# Mutating a minibinder, step by step

The target is an HTH cro/C1-type domain-containing protein.

Target sequence: MNNFTEVLDTITRLIDSKKVSNYRIQKDTGVSYGAISELRNGKRKIKNLTLDTAEKLYNYQKQIDKENE

Starting binder: SEPTVAELLAEGDEILAALRATDDLGHVRFLFESGLQVVSAIRSANGGRLTEEEVREADRMLERIRREFVAKHREVLRAAQ

Predicted complex (target, then binder):
């Protein structure tokens, strides 16, 4: 598995989860509510994120994973 | 783009559903904080220029979140004893 696949899978877990609201993600990461909403309803693709946005979402899910160990 | 009042009310409803479904105290507290943030966002929407109906909806959402939190928090604490 390459590092890009791991990043995409990690962001996918955040987007598919119902545990964290769109607004909470925006507040905690700075990624816009609209971007998160479109990712969750399928109008925007994870693979098309800027690197900056992808990093923010990836790190957020990794932080959640670490806190839930 | 910034969320609309309608979108934020829908997220509040999802938070209430999650509060009813969870049995984890950390999750209960997290959902309560998220609910308060959503209500605050509703109240700040449109530069604070809400209709009277929107103000009442925000107040009702806050009351619902507080009530559900108290009930669930007590339920989870009793189950842990």

Nothing here is measured in a lab: every structure and every outcome is a model's prediction.

## Step 1: E11N and E33T

Glu11, on the binder's first helix, hydrogen-bonds to the target's Asn22 and Tyr33 and to the backbone of Asn22 and Tyr23. Binder Glu33 only grazes target Arg24.

With E11N and E33T, the binder's predicted hold loosens, and the starting design remains the incumbent, our best so far. The model cannot place the variant reliably. Asparagine may be too short to maintain glutamate's hydrogen bonds, though E33T could also contribute.

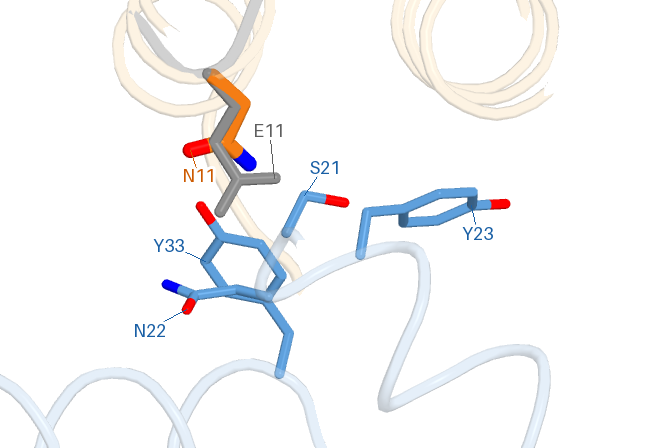
E11N overlaid on the earlier pose, with the old side chain gray, the new one orange, and target Ser21, Asn22, Tyr23 and Tyr33 blue. Throughout, dashed lines are the polar contacts of just the one model drawn; the description keeps to bonds found in a majority of the models.

## Step 2: S34D and Q37E

On the binder's second helix, Ser34 hydrogen-bonds to target Arg24, and Gln37 rests against target Tyr23.

Given S34D and Q37E, this binder is expected to bind less strongly, so neither is kept. No dependable pose emerges. Acids might seem suited to a nearby arginine, but two of them a helical turn apart may repel each other and be costly to bury.

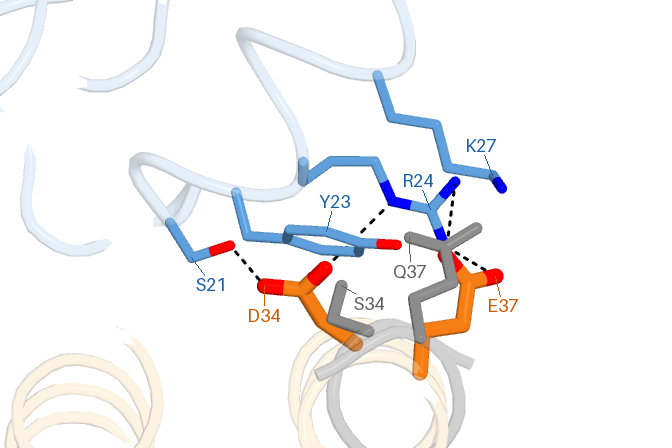
Q37E and S34D with target Ser21, Tyr23, Arg24 and Lys27.

## Step 3: A18Q and L19M

Neither Ala18 nor Leu19, on the binder's first helix, makes consistent contact with the target.

I'd call A18Q with L19M a big winner for predicted binding, and the variant becomes the incumbent. Gln18 reaches target Lys18, while Met19 stays out of the interface. Elsewhere, binder Pro3 meets target Tyr23, binder Ile15 meets target Ser21, and binder His27 hydrogen-bonds to the backbone of target Lys19. Glutamine's reach plausibly extends the interface, but methionine could help indirectly.

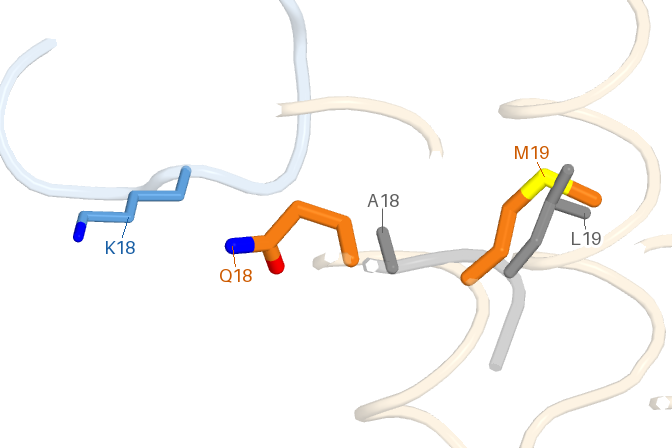
A18Q and L19M with target Lys18.

## Step 4: L8W and F30Y

Binder Leu8 lies against target Tyr23. Binder Phe30 nestles against target Val20 and Arg24, and its backbone hydrogen-bonds to that arginine.

Per the model, L8W with F30Y probably impairs recognition severely, so the incumbent stands. The variant's placement is uncertain. Both mutations add bulk, a double ring in one case and a hydroxyl in the other, which these sites may have no room for.

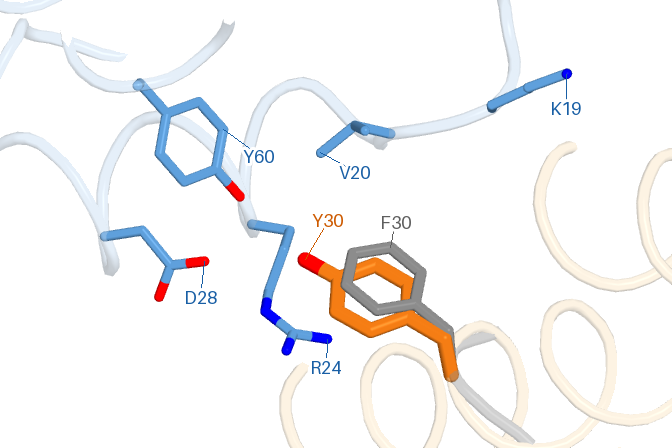
F30Y overlaid on the earlier pose, with target Lys19, Val20, Arg24, Asp28 and Tyr60.

## Step 5: H27L and H73R

Binder His27 touches target Lys19 and hydrogen-bonds to its backbone. His73, on the binder's third helix, has no regular target partner.

The binder bearing H27L and H73R is predicted to engage the target more tightly than the incumbent does, and replaces it. Leu27 keeps the Lys19 contact without the hydrogen bond, and Arg73 remains outside the interface. Binder Gln37 gains target Lys27, while the Pro3 and Ile15 contacts from step 3 lapse. Leucine may suit the hydrocarbon stem of lysine, although its effect cannot be separated from that of H73R.

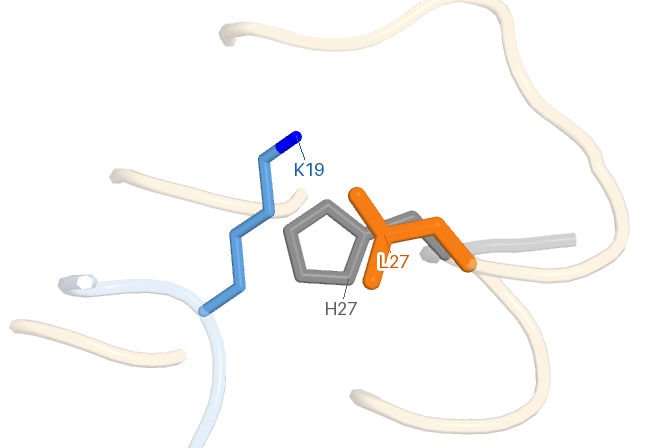
H27L with target Lys19.

## Step 6: P3E and Q37D

Pro3, in the binder's opening loop, sits against target Tyr33, and binder Gln37 spans target Tyr23 and Lys27.

Should P3E and Q37D be made, predicted recognition deteriorates sharply, so both are dropped. The model settles on no clear arrangement. Losing proline's ring may slacken the loop, and a short, charged aspartate probably covers a tyrosine less well than glutamine does.

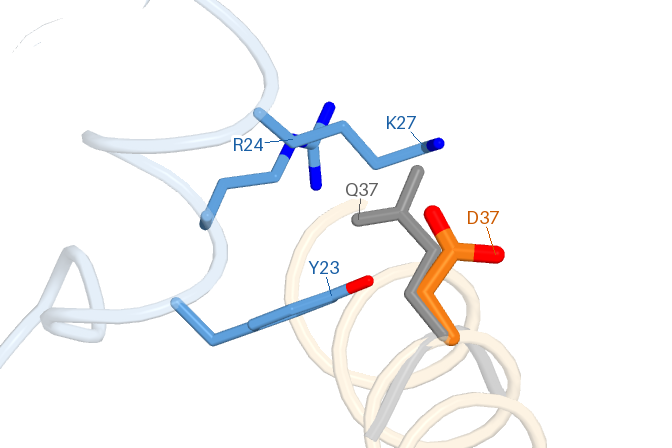
Q37D overlaid on the earlier pose, with target Tyr23, Arg24 and Lys27.

## Step 7: L8I and E11D

Binder Leu8 contacts target Tyr23, while binder Glu11 makes its hydrogen bonds to target Asn22, Tyr23 and Tyr33.

With L8I and E11D, the modelled grip weakens, and the incumbent stays. The binder adopts a different pose, where Ile8 merely brushes Tyr33. Asp11 touches both tyrosines but hydrogen-bonds only to Tyr33. Since the charge is preserved, side-chain length may matter at position 11, though isoleucine's different branching could share the blame.

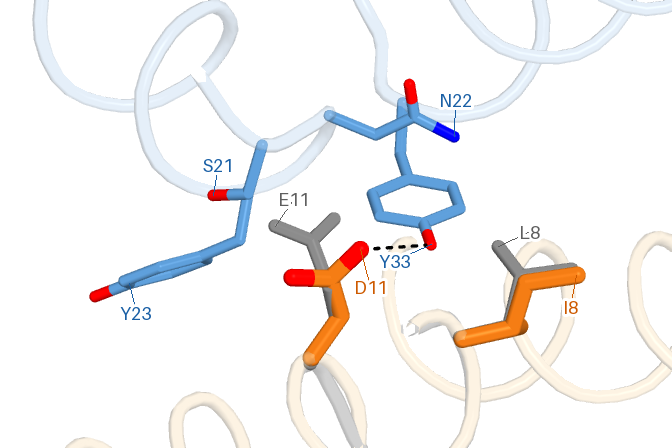
E11D and L8I, with the old binder overlaid on the new pose, beside target Ser21, Asn22, Tyr23 and Tyr33.

## Step 8: E11T and F30W

This step changes binder Glu11, with its cluster of hydrogen bonds, and binder Phe30, which covers target Val20 and Arg24.

If the binder receives E11T and F30W, it is predicted to bind far less strongly. Neither carries forward, and there is no trustworthy pose to inspect. Threonine lacks glutamate's reach and charge, while tryptophan may overfill the space phenylalanine occupies.

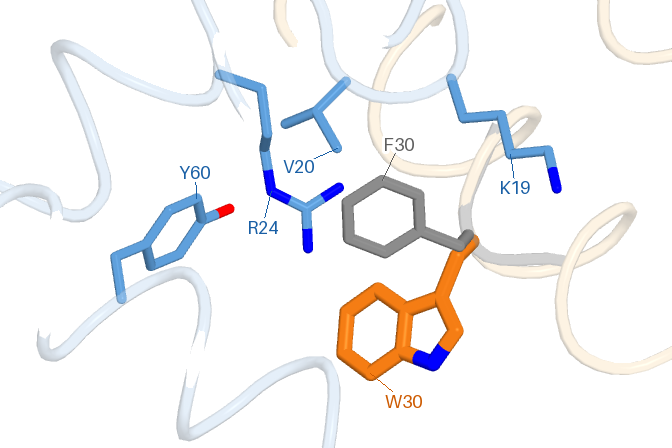
F30W overlaid on the earlier pose, with target Lys19, Val20, Arg24 and Tyr60.

## Step 9: E14W and F30S

Binder Glu14 leans on target Lys18, and binder Phe30 on target Val20 and Arg24.

I'd call E14W with F30S a heavy loser for computed binding, leaving the incumbent in place. Trp14 still meets Lys18, but Ser30 only skims target Lys19. The pose shifts: binder Glu2 and Leu27 gain contacts, while binder Glu7 and Leu8 leave their tyrosines and Glu11 loses a hydrogen bond to target Asn22. Removing the phenyl ring plausibly takes away a support that positions the whole binder, though E14W may play a part.

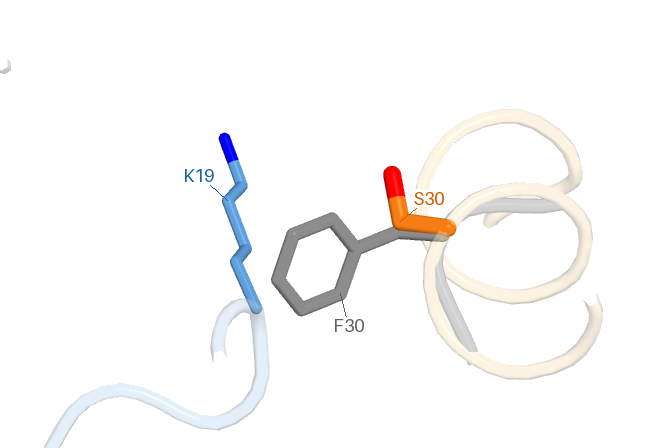
F30S, with the old binder overlaid on the new pose, beside target Lys19.

## Step 10: D13P and A71E

Asp13 and Ala71, on the binder's first and third helices, have no consistent target contacts.

Per the model, D13P with A71E probably enhances recognition, and both join the incumbent. Neither new residue engages the target. Yet binder Glu2 gains a hydrogen bond to target Gln26, binder Pro3 regains target Tyr23, and binder Glu11 trades its bonds to target Asn22 for one to Ser21. Direct contacts do not explain the gain. Proline usually distorts a helix, and here it might reposition the binder's opening residues.

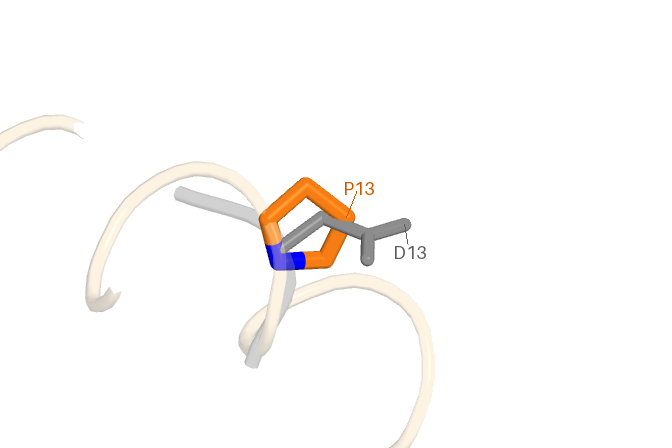
D13P, with no target residue close enough to draw.

## Step 11: I15L and L27V

Binder Ile15 sits against target Ser21, and binder Leu27 against target Lys19.

The binder bearing I15L and L27V is modelled as engaging the target less tightly than the incumbent does, so it is set aside. Leu15 hardly reaches Ser21, while Val27 still contacts Lys19. Both sites remain hydrophobic, which suggests that side-chain shape matters in at least one of them.

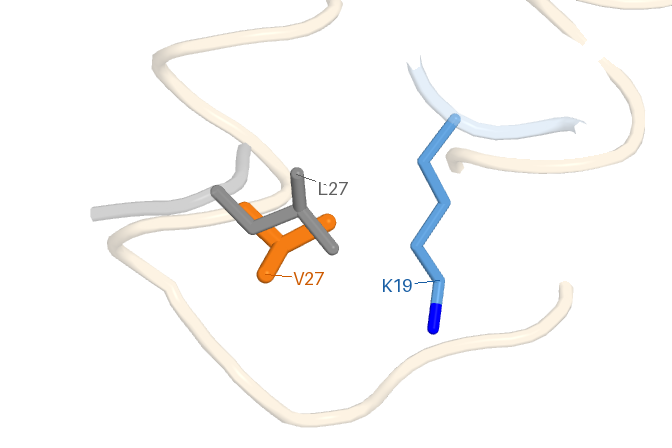
L27V with target Lys19.

## Step 12: S1N and E7Q

Binder Ser1 lightly brushes target Gln26, Ser32, Tyr33 and Gly34. Binder Glu7 lies against that same Tyr33.

Should S1N and E7Q be made, predicted recognition continues essentially unaltered, and the incumbent is retained. Asn1 makes the same glancing contacts, and Gln7 still lies on Tyr33. Position 7 may contribute more through its shape than its charge.

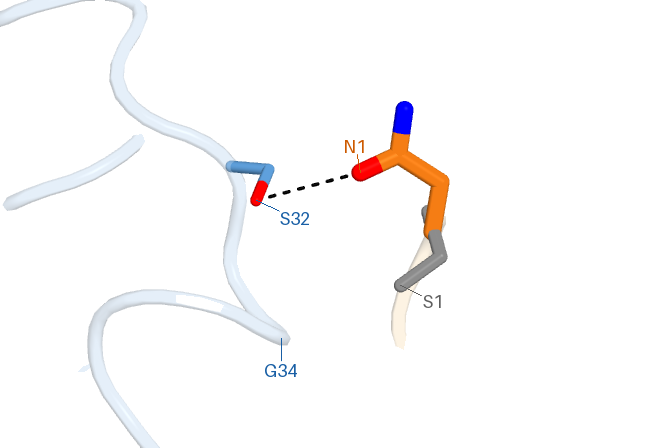
S1N with target Ser32 and Gly34.

## Step 13: Q18A and L27Y

Binder Gln18 now touches target Lys18 and Lys19, sharing the latter with binder Leu27.

With Q18A and L27Y, the computed hold is about the same, so the incumbent stays. Ala18 loses both lysines, while Tyr27 lies against Lys19 and hydrogen-bonds to its backbone. Binder Ser1 gains a backbone hydrogen bond with target Gly34, but binder Glu11, Glu14 and Leu31 each lose an interaction. Gains and losses may cancel, or both mutations may matter little.

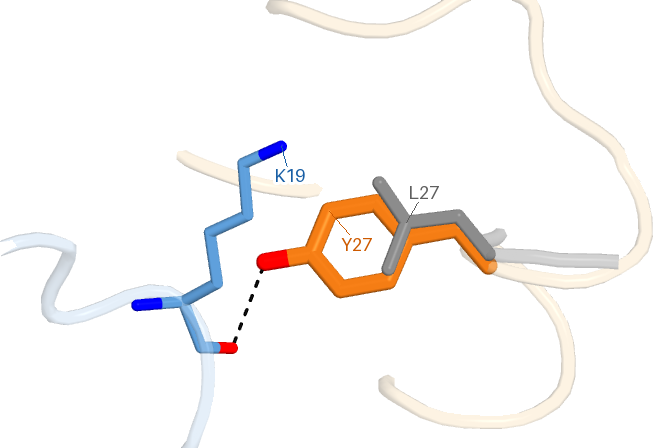
L27Y with target Lys19.

## Step 14: Q18A and L27K

The starting contacts are again binder Gln18 on target Lys18 and Lys19, and binder Leu27 on Lys19.

Given Q18A and L27K, the binder is expected to bind much less strongly, and the pair is discarded. Its Lys27 puts a positive charge close to target Lys19, and Ala18 only grazes Lys18. Other losses include the salt bridge from binder Glu33 to target Arg24. This variant differs from the previous one only at position 27, so lysine in place of tyrosine accounts for the gap, most likely through charge repulsion.

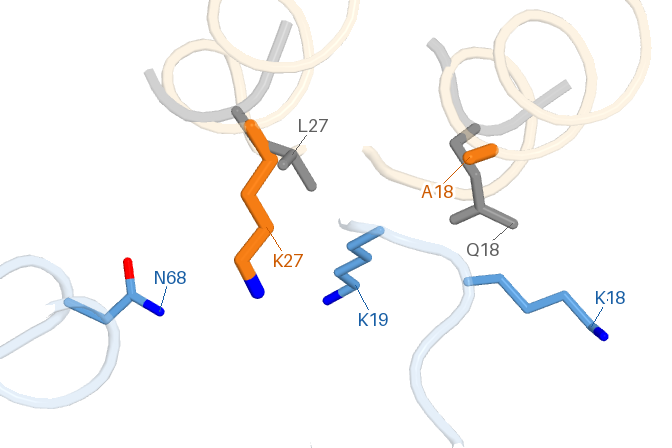
Q18A and L27K with target Lys18, Lys19 and Asn68.

## Step 15: Q18R and F30S

Binder Gln18 faces the target's lysine pair, and binder Phe30 covers target Val20 and Arg24.

I'd call Q18R with F30S a major loss for predicted binding, and the incumbent holds. The model finds no convincing pose. Arginine may be repelled by the lysines, but F30S also appears in step 9's large drop and could be enough alone.

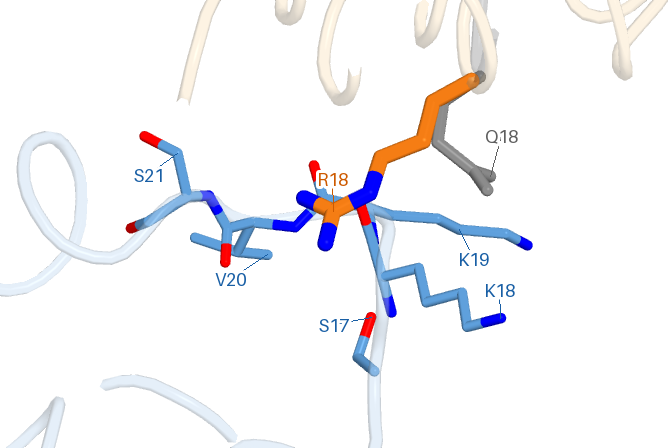
Q18R overlaid on the earlier pose, with target Ser17, Lys18, Lys19, Val20 and Ser21.

## Step 16: E7P and L31F

Binder Glu7 contacts target Tyr33, and binder Leu31 contacts target Lys19.

Per the model, E7P with L31F probably damages recognition badly, so neither is adopted. The new contacts are uncertain. Proline is tolerated at position 13, but here it may distort a turn that directly meets the target. Phenylalanine could also crowd Lys19.

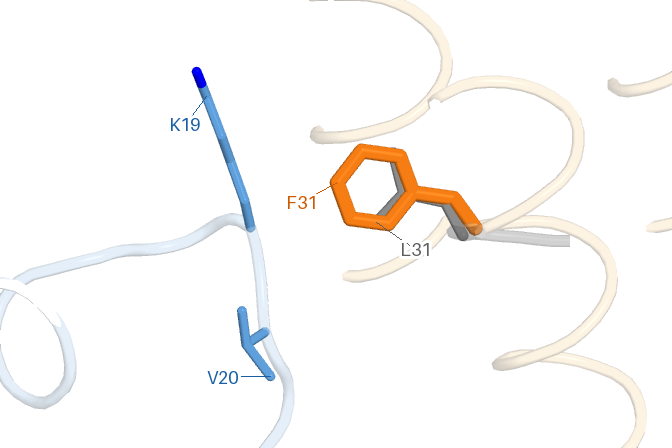
L31F overlaid on the earlier pose, with target Lys19 and Val20.

## Step 17: P3F and Q18L

Binder Pro3 touches both target Tyr23 and Tyr33, while binder Gln18 touches target Lys18 and Lys19.

The binder bearing P3F and Q18L is predicted to engage far less tightly than the incumbent, which keeps its place. Without a reliable pose, the cause is tentative. Phenylalanine may not fit where compact proline does, and leucine removes a polar tip beside two charged residues.

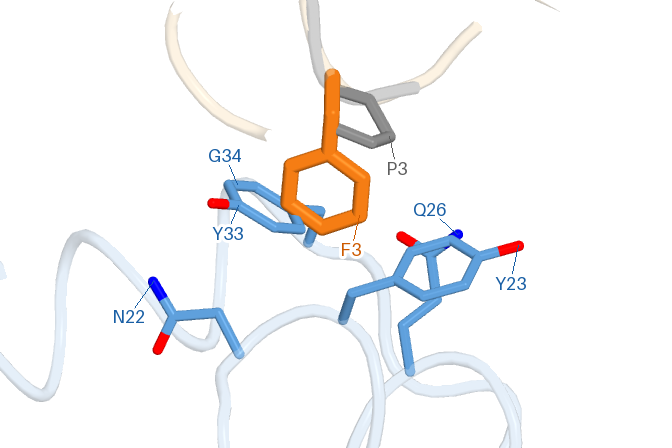
P3F overlaid on the earlier pose, with target Asn22, Tyr23, Gln26, Tyr33 and Gly34.

## Step 18: E14Y and L27K

Binder Glu14 rests on target Lys18, and binder Leu27 on target Lys19.

Should E14Y and L27K be made, modelled recognition falls steeply, so both are rejected. The binder's position is unresolved. Removing an acid and adding a base opposite two lysines is probably unfavorable, in line with step 14.

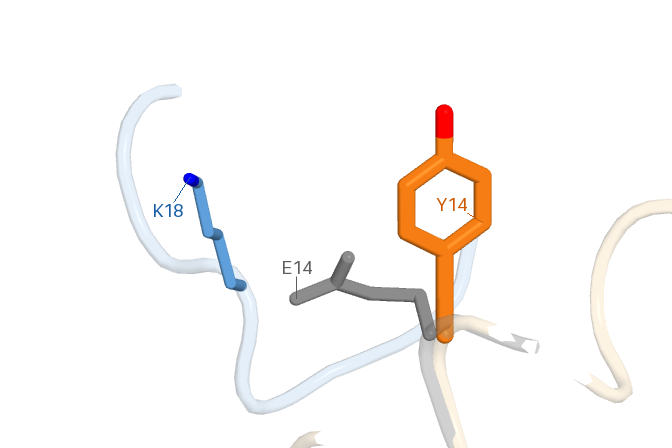
E14Y overlaid on the earlier pose, with target Lys18.

## The final design: D13P, A18Q, L19M, H27L, A71E and H73R

The overall best is the incumbent from step 10, which also carries the mutations from steps 3 and 5. It is predicted to bind far better than the starting design, and its interface is modelled with confidence.

Final binder: SEPTVAELLAEGPEILAQMRATDDLGLVRFLFESGLQVVSAIRSANGGRLTEEEVREADRMLERIRREFVEKRREVLRAAQ

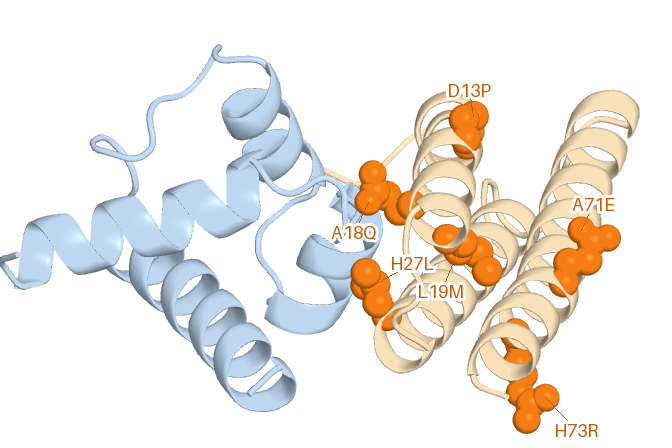
The final complex, with the target pale blue, the binder pale orange, and side chains that differ from the start as orange spheres.

## What this target wants

Because mutations come in pairs, most single-position preferences are inferences. Around target Tyr23 and Tyr33, the predictions favor a compact Pro3 and an aliphatic Leu8 on the binder, with glutamate or glutamine at position 7. They also favor a long, hydrogen-bonding Glu11, which reaches target Ser21, Tyr33 and the Tyr23 backbone. Binder Gln37, Val38 and Ala41 further cover Tyr23.

At target Val20 and Arg24, the favored binder residue is Phe30, since variants with tyrosine, tryptophan or serine there all fare much worse. Binder Glu33 and Ser34 give the arginine a salt bridge and a hydrogen bond.

Opposite target Lys18 and Lys19, the predictions favor acidic or neutral binder side chains: Glu14, Gln18, Leu27 and Leu31, with Ala18 plus Tyr27 a comparable alternative.

They argue against positive charge facing those lysines, shorter side chains at binder position 11, acids at 34 and 37, and extra bulk at 3, 8 and 31. Positions outside the interface also deserve a look, since every predicted improvement includes at least one.